# A minibinder along the strand edge of YddE

The target is the bacterial isomerase YddE, possibly a single domain of it.

Target sequence: MKICLELPVEIIDAGLHTLIVPLNSIQKLLSVYPNESGLKDFCLENTIDIILIFSMNAVDKNNIAHTRVFAPKYGYLEDPATGSGDSAFGYYMLKHGLWDGSLCSIEQGGDNRVFNIIKLQFQDNVLLFGGKATIRIDGVYYY

Starting design: MKRLRFKILSFPNGRIEIYVPDPDSPSPNGRRVDPSELPPELQRIVALEQRLARRRYELAVEAAR

This is the structural model for those sequences.
């Protein structure tokens, strides 16, 4: 077991004001059950758009981290992230030496078996992100 | 008659994304757009797809527990 450096709670703005909260284990991460109305009040009072909690101890060793994203002011307690949260987390990792900006995979979701994979890459001074997706519609609409 | 080529992608966490062609985009899917940029009837189709994506996520979480 390695001793991790203490990481700060911090707001980063990559499109939305994202409060980033480190946790030191995936078990603690998955045990979080926020009170939606209380969390919404906290976000409104502090001008926070989304809250991202994370652990660098991912479920899959090939993934750099596991995250959960809360956006109570948008009517969803957990997920949907607009992509701004994932981008803010990427900048957080760069800032604190957790990631070198190479292509990596992040787990996102409140469950250790059902989660999205978000890809991040820092290239040409821009943070790029994408997720694993299923094409549901590919077509032409006439109007 | 006007026409719009588009894609709707869904993610395991219940999110969707909408793409339209953009010759200036490096992505083969084109440019990501907000639903409000679409014709009104297509906006209703997108809303349905968002509901389905969220339902698939909810069912997957239920099944994994």
């Amino acid at each position: 077991m390695k001793i991790c450096l203490e990481l700060p709670v911090e707001i980063i703005d990559a499109g939305l004001h994202t409060l980033i909260v480190p946790l030191n284990s995936i078990q603690k991460l998955l045990s979080v059950y926020p009170n939606e109305s209380g969390l919404k009040d906290f976000c409104l009072e502090n001008t926070i758009d989304i809250i991202l909690i994370f652990s660098m101890n991912a479920v899959d060793k090939n993934n750099i981290a596991h995250t959960r994203v809360f956006a109570p002011k948008y009517g969803y307690l957990e997920d949907p992230a607009t992509g701004s949260g994932d981008s803010a987390f990427g900048y957080y990792m760069l800032k604190h030496g957790l990631w070198d900006g190479s292509l990596c995979s992040i787990e996102q979701g409140g469950d250790n078996r059902v989660f999205n994979i978000i890809k991040l890459q820092f290239q040409d001074n821009v943070l790029l992100f994408g997720g694993k997706a299923t094409i549901r519609i590919d077509g032409v609409y006439y109007y | 008659m006007k026409r719009l080529r588009f894609k709707i992608l869904s993610f395991p966490n219940g999110r969707i994304e909408i793409y339209v062609p953009d010759p200036d985009s490096p992505s083969p899917n084109g440019r990501r757009v907000d639903p409000s940029e679409l014709p009104p009837e297509l906006q209703r189709i997108v809303a349905l797809e968002q509901r389905l994506a969220r339902r698939r996520y909810e069912l997957a979480v239920e099944a994994a527990r």

The 65-residue binder lays its first strand alongside the target's C-terminal strand, with backbone hydrogen bonds running from target Thr134 to Tyr143. Binder Phe6 rests against target Ile137 and Tyr141, while binder Phe11 sits by target Asn116 and Ala133. The binder's helix adds contacts from target Tyr141 across to Arg113 and Val114.

All structures and binding effects here are computed estimates, untested by experiment. Each trial makes replacements in the binder and is compared with the parent sequence, the best design so far. Replacements are carried forward only when they improve on it.

## The paired strands

Trial 1 puts asparagine in place of Arg5 and leucine in place of Ile8. Predicted binding is essentially unchanged, and the parent sequence stays. Asn5 gives up the salt bridge to target Asp138 and only grazes Val140. Leu8 keeps the backbone hydrogen bonds to target Arg136 and Ile137 and touches both residues. The exchange of similar hydrocarbons appears tolerated, and the salt bridge may be dispensable.

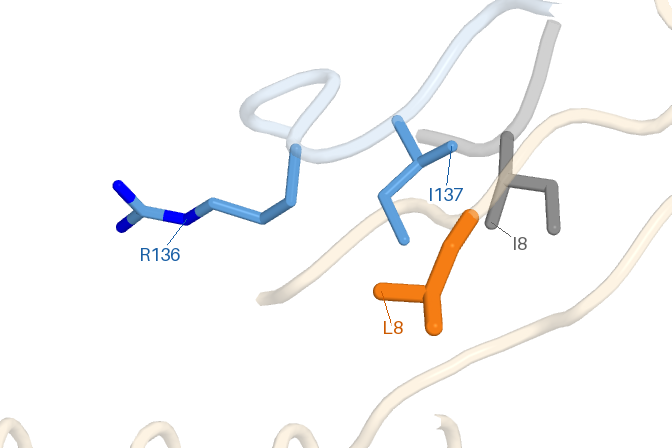
Leucine in place of Ile8 beside target Arg136 and Ile137, with the old side chain gray, the new one orange and the target blue. The close-ups each come from a single predicted structure, whose polar contacts are dashed; only those that persist from model to model count as bonds in the text.

Trial 2 combines histidine in place of Arg5, phenylalanine in place of Ser10 and isoleucine in place of Ala64. It scores far below the parent sequence in predicted binding. The model cannot place this variant reliably, so its contacts are unknown. Ser10 donates or accepts a hydrogen bond with target Arg136, which a phenyl ring cannot replicate, and isoleucine might crowd target Arg113. Neither explanation is isolated.

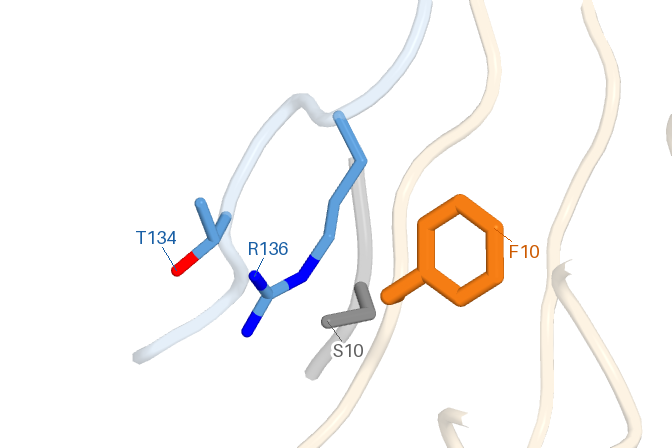
Phenylalanine in place of Ser10, with target Thr134 and Arg136.

Trial 3 introduces glutamate in place of Ser10, serine in place of Arg15 and leucine in place of Gln50. Predicted affinity increases, and this becomes the parent sequence. Glu10 retains the backbone bond to target Thr134 and turns the hydrogen bond with Arg136 into a salt bridge. A negative charge plausibly suits this spot, since the binder's own Arg56 also lies near that arginine. Ser15 meets target Pro80, where the arginine only brushed Ala81, while Leu50 has no lasting contact. The gain belongs to the set.

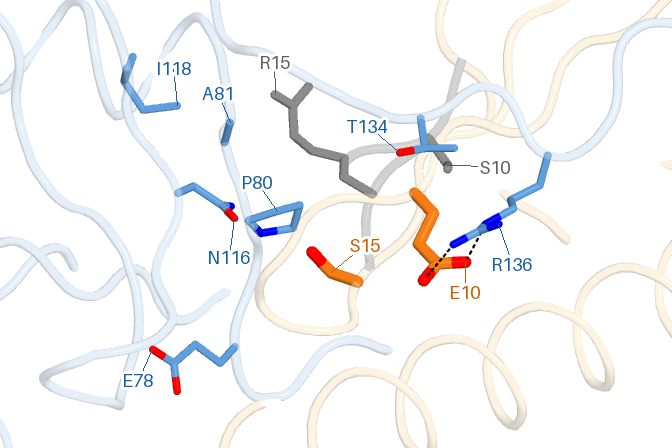
Glutamate in place of Ser10 and serine in place of Arg15, with target Pro80, Ala81, Thr134 and Arg136.

Trial 4 has asparagine in place of Arg3, aspartate in place of Glu10 and tyrosine in place of Arg56. Computed binding goes down sharply, and no dependable arrangement of the complex emerges. In the parent sequence, Arg3 lies against target Val140 and Tyr142, and Glu10 and Arg56 both meet target Arg136. The shorter asparagine and aspartate may fall short of these partners. Removing the like charge at position 56 does not rescue the combination.

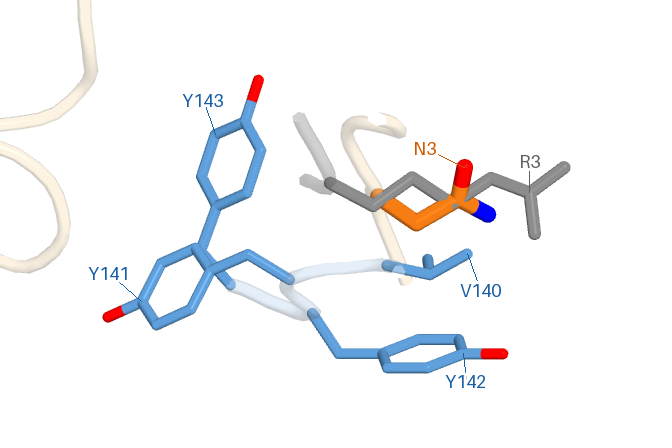
Asparagine in place of Arg3, with target Val140, Tyr142 and Tyr143.

Trial 5 uses serine in place of Glu10, tyrosine in place of Asn29 and aspartate in place of Glu37. Predicted binding is weaker. Ser10 returns to an ordinary hydrogen bond with target Arg136, and Asp37, like the glutamate, stays clear of the target. Tyr29 gains a contact with target Ile135, and binder Lys7 a salt bridge to target Asp138. The decline despite these additions supports a role for Glu10, without proving it.

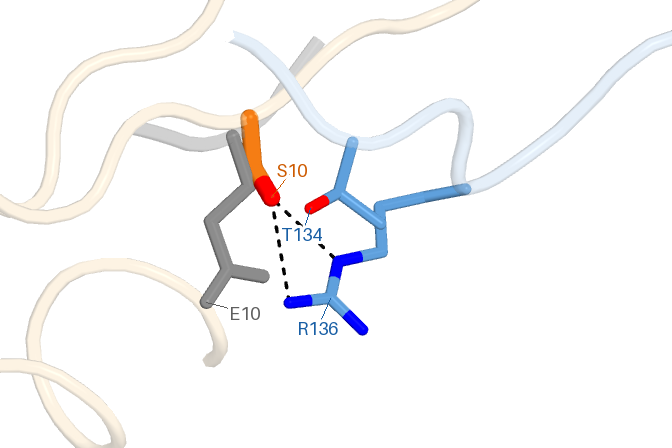
Serine in place of Glu10, with target Thr134 and Arg136.

## The turn and the helix

With glutamine in place of Glu10 and threonine in place of Phe11, trial 6 is computed to be strongly unfavorable. Gln10 hydrogen-bonds to target Arg136 but lacks the charge for a salt bridge. Thr11 offers a hydrogen bond to target Asn116 in exchange for the ring's broad contact with Asn116, Lys132 and Ala133. The binder's helix also loses contacts with target Ile137, Val114 and Arg113, suggesting that this end of the strand helps seat it.

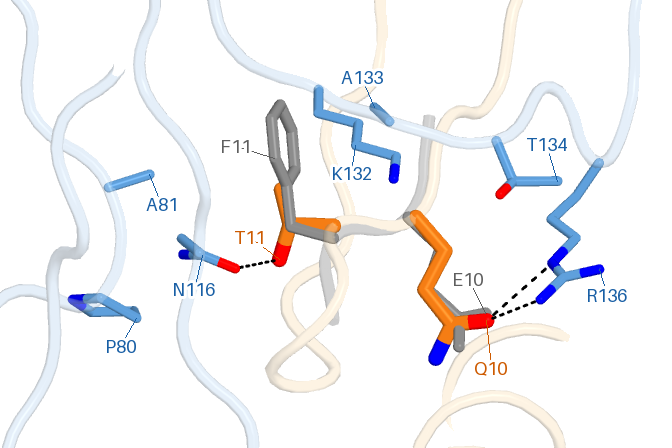
Glutamine in place of Glu10 and threonine in place of Phe11, with target Asn116, Lys132, Ala133 and Arg136.

Trial 7 pairs aspartate in place of Ser15 with glycine in place of Tyr57. Predicted affinity decreases. Asp15 still touches target Pro80, though it brings a negative charge toward an acidic loop. Gly57 loses the tyrosine's contacts with target Asp111 and Val114, and glycine tends to destabilize helices. Binder Val61 reaches target Arg113, but Ala60 and Ala64 lose their packing, consistent with a displaced helix end.

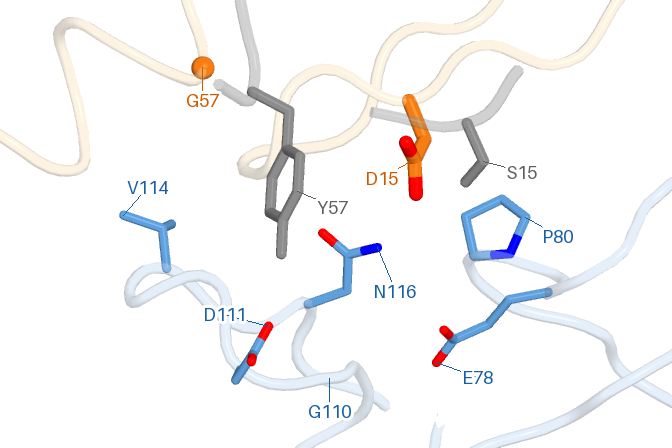
Aspartate in place of Ser15 and glycine in place of Tyr57, with target Pro80, Asp111 and Val114.

In trial 8, with glutamine in place of Pro12 and aspartate in place of Glu49, computed binding goes down. Gln12 makes a backbone hydrogen bond to target Asn116, which the proline scarcely touches, but the turn gives up proline's rigidity. Asp49, one methylene shorter than glutamate, largely loses contact with target Ile137. Either cost could outweigh the new bond.

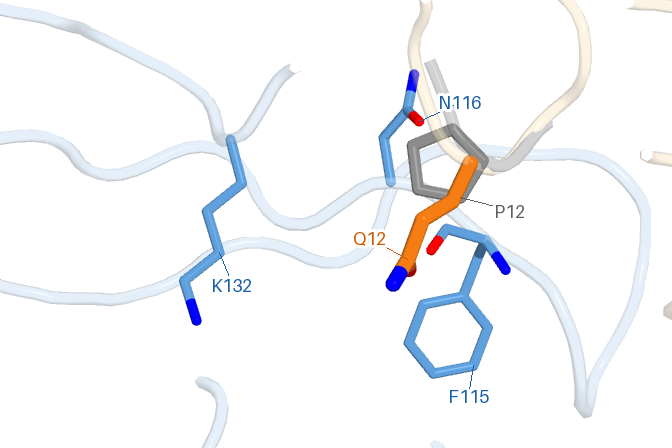
Glutamine in place of Pro12, with target Phe115, Asn116 and Lys132.

## The hydrophobic patch and the acidic loop

Trial 9 places arginine in place of Phe6 and valine in place of Glu41. The pair is computed to be unfavorable. Arg6 preserves the backbone pairing with target Gly139 and adds a hydrogen bond to that backbone, but loses the ring's packing against Ile137 and Tyr141. Val41 extends its predecessor's contact with target Tyr141 to Tyr143. A flexible, charged chain probably covers this nonpolar patch less well than a flat ring.

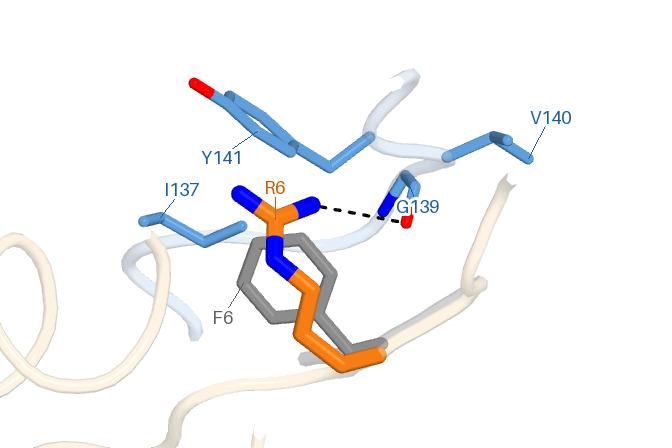
Arginine in place of Phe6, with target Ile137, Gly139 and Tyr141.

Trial 10 brings glutamine in place of Arg32 and lysine in place of Arg54. Predicted binding is stronger, and both replacements enter the parent sequence. Position 32 makes only glancing contact with the target loop around Ala81, before and after. Lys54 hydrogen-bonds to the backbone of target Glu78, whereas the arginine has no stable partner. An amino group suits a backbone carbonyl in an acidic loop, although removing the charge at position 32 may also contribute.

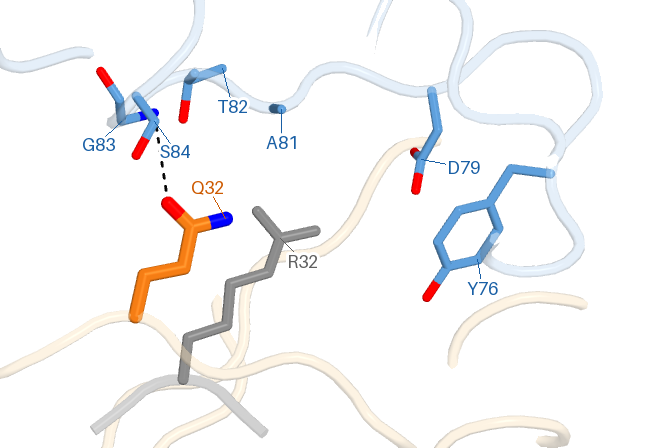
Glutamine in place of Arg32, with target Tyr76, Asp79, Ala81 and Gly83.

Trial 11 tests isoleucine in place of Leu9, histidine in place of Tyr57 and phenylalanine in place of Arg65. Predicted affinity decreases steeply. Ile9 keeps target Ala133 but loses Ile135, perhaps because it branches closer to the backbone. His57 still meets target Val114, and Phe65 settles against target Arg113, while binder Val61 loses target Asp111. These modest changes do not fully explain so large a drop.

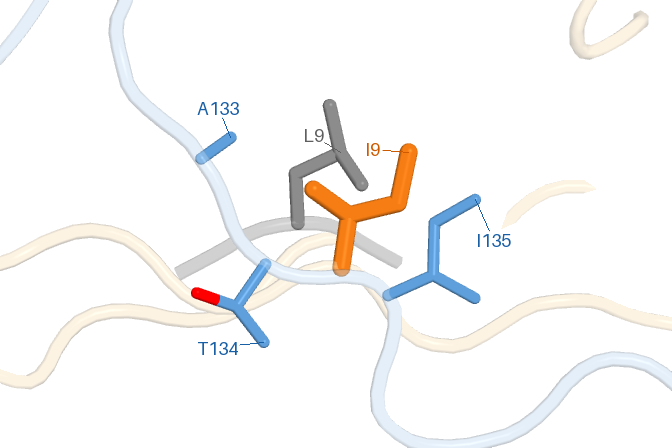
Isoleucine in place of Leu9, with target Ala133 and Ile135.

Trial 12, with glutamate in place of Arg5, tryptophan in place of Phe6 and alanine in place of Arg56, gives much weaker predicted binding. Glu5 loses the salt bridge and puts a negative charge near target Asp138. Trp6 keeps its contact with target Ile137 but not Tyr141, so the larger ring covers less of the patch. Ala56 removes a like-charge pairing with target Arg136, along with the arginine's packing there. All three may contribute.

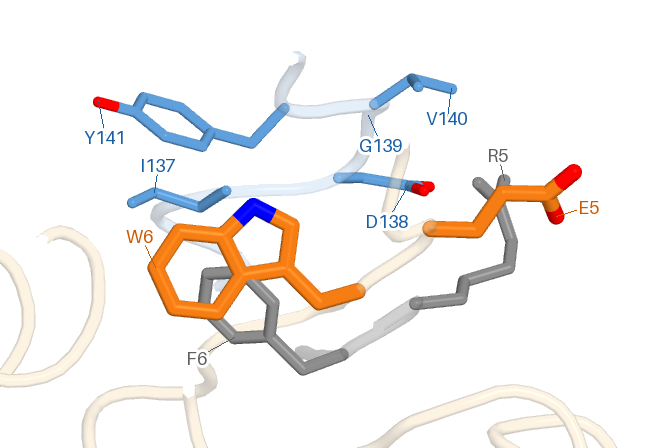
Glutamate in place of Arg5 and tryptophan in place of Phe6, with target Ile137, Asp138 and Tyr141.

## The second strand and the interface margins

Trial 13 sets arginine in place of Ile16 and leucine in place of Asp34. In computed binding, it scores below the parent sequence. Leu34 reaches target Leu16 and Tyr74, and binder Ser15 gains a hydrogen bond to target Asn116. However, Arg16 approaches target Arg136, and binder Glu17 approaches target Asp79, both like-charge pairings. Contacts with target Lys132, Ile137 and Tyr141 are lost, suggesting that peripheral gains cannot offset a disturbed center.

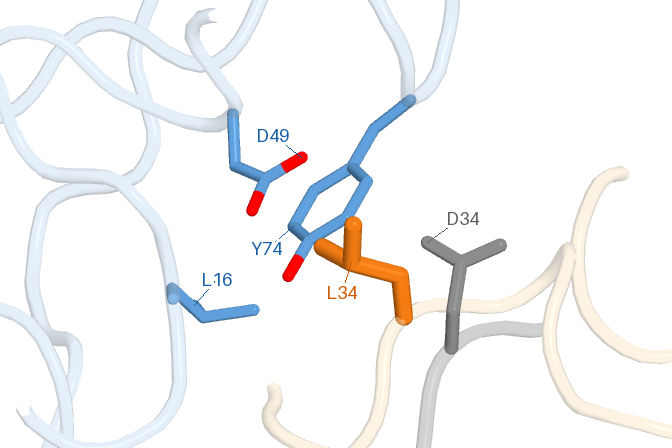
Leucine in place of Asp34, with target Leu16 and Tyr74.

Trial 14 has valine in place of Leu9, phenylalanine in place of Glu10 and aspartate in place of Pro39. Computed binding goes down by a wide margin, and the binder's position becomes uncertain. Judging from the parent sequence, valine may be too short for target Ile135, phenylalanine cannot form the salt bridge with Arg136, and aspartate is a poor substitute for proline against Tyr143.

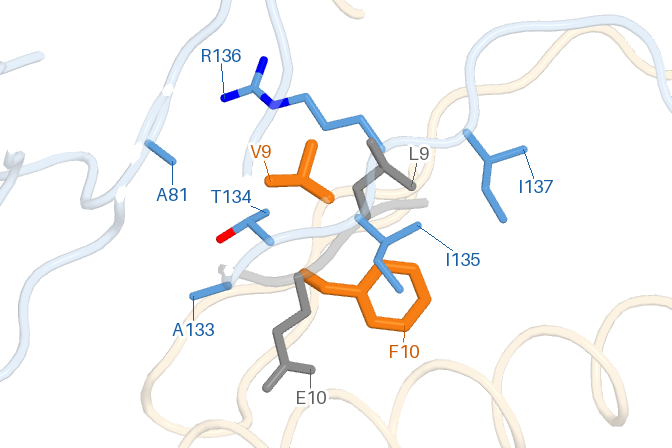
Valine in place of Leu9 and phenylalanine in place of Glu10, with target Ala133, Ile135 and Arg136.

For trial 15, lysine in place of Phe6 accompanies methionine in place of Phe11. Predicted binding is far weaker, again without a trustworthy model of the complex. The rings cover separate target patches, one at Ile137 and Tyr141, the other at Asn116 and Gly131 to Ala133. Making both side chains flexible, and one charged, plausibly removes the strand's main anchors.

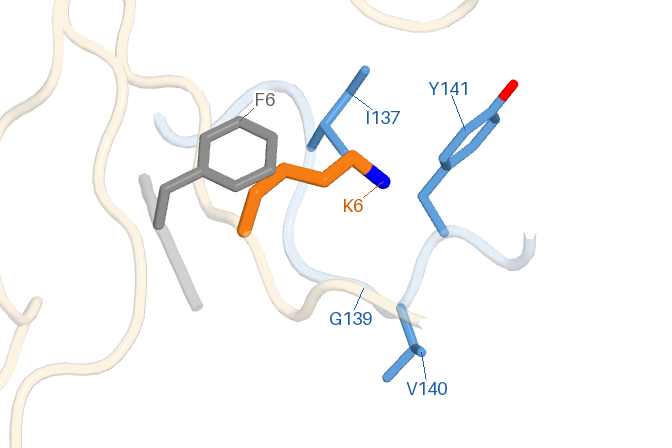
Lysine in place of Phe6, with target Ile137, Gly139 and Tyr141.

Trial 16 carries lysine in place of Arg5 and glutamine in place of Glu49. Predicted affinity holds about level, and the parent sequence is retained. Lys5 touches target Val140 but makes no salt bridge to Asp138, again suggesting that this bridge is optional. Gln49 has glutamate's length and preserves the contact with target Ile137. Binder Ser15 gains a hydrogen bond to target Asn116.

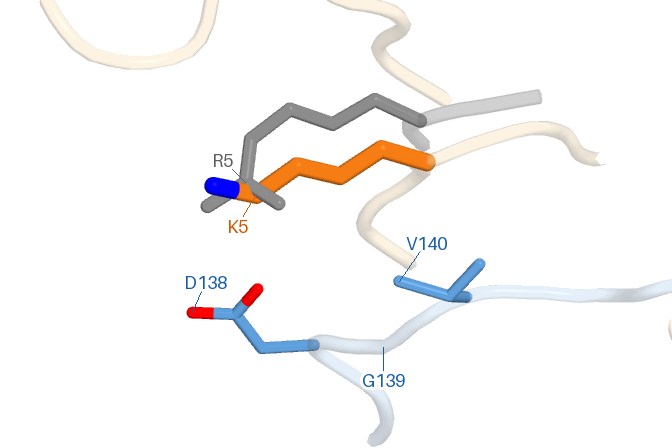
Lysine in place of Arg5, with target Asp138 and Val140.

Trial 17 joins phenylalanine in place of Tyr19 with glutamine in place of Glu49. The combination is computed to be favorable, and both are kept. Gln49 again rests against target Ile137, and neither residue at position 19 holds a target contact. New contacts arise elsewhere: binder Ile16, Leu50 and Arg51 meet target Ala81, Pro80 and Tyr76, respectively. Removing the hydroxyl may adjust the binder's own packing, but Gln49 is now accompanied by Arg5 rather than lysine, so Phe19 cannot take sole credit.

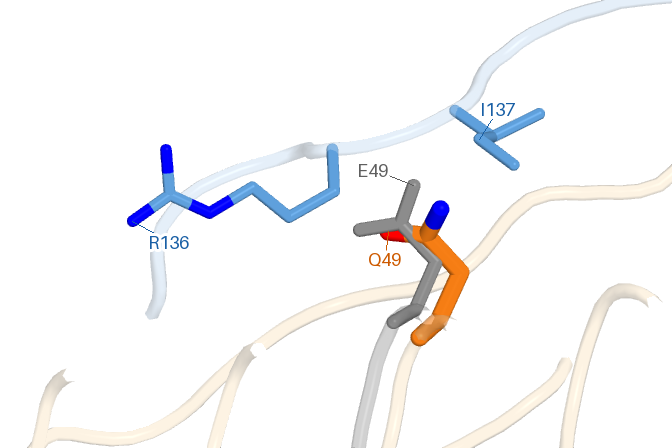
Glutamine in place of Glu49, with target Arg136 and Ile137.

## The complete interface

The design from trial 17 is the best overall, with a confidently modeled interface and far stronger predicted binding than the start. It carries Glu10, Ser15, Phe19, Gln32, Gln49, Leu50 and Lys54.

Final design: MKRLRFKILEFPNGSIEIFVPDPDSPSPNGRQVDPSELPPELQRIVALQLRLAKRRYELAVEAAR

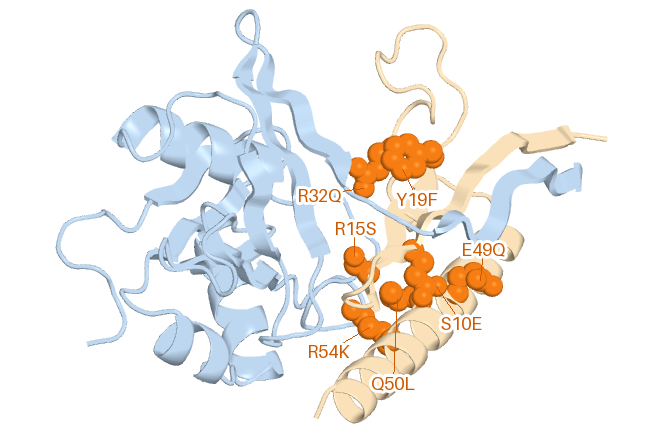
The final complex, with the target pale blue, the binder pale orange and side chains that differ from the start as orange spheres.

The predictions favor a binder strand paired with target Thr134 to Tyr143 and anchored by phenylalanines at positions 6 and 11. Between them, they favor Leu9 spanning target Ala133 and Ile135, and Glu10, long and negatively charged, facing target Arg136. Positions 5 and 8 appear more forgiving.

On the binder's helix, the favored pattern is a side chain long enough to reach target Ile137 at position 49, tyrosine against target Val114 at position 57, and Leu50 and Lys54 at the target loop from Tyr76 to Ala81.

Because replacements come in groups, the cautions are inferences. The predictions disfavor exchanging either phenylalanine anchor, shortening or neutralizing Glu10, branching position 9 near the backbone, and putting glycine in the helix. They also argue against adding positive charge near target Arg136 or negative charge near Asp79 and Asp138.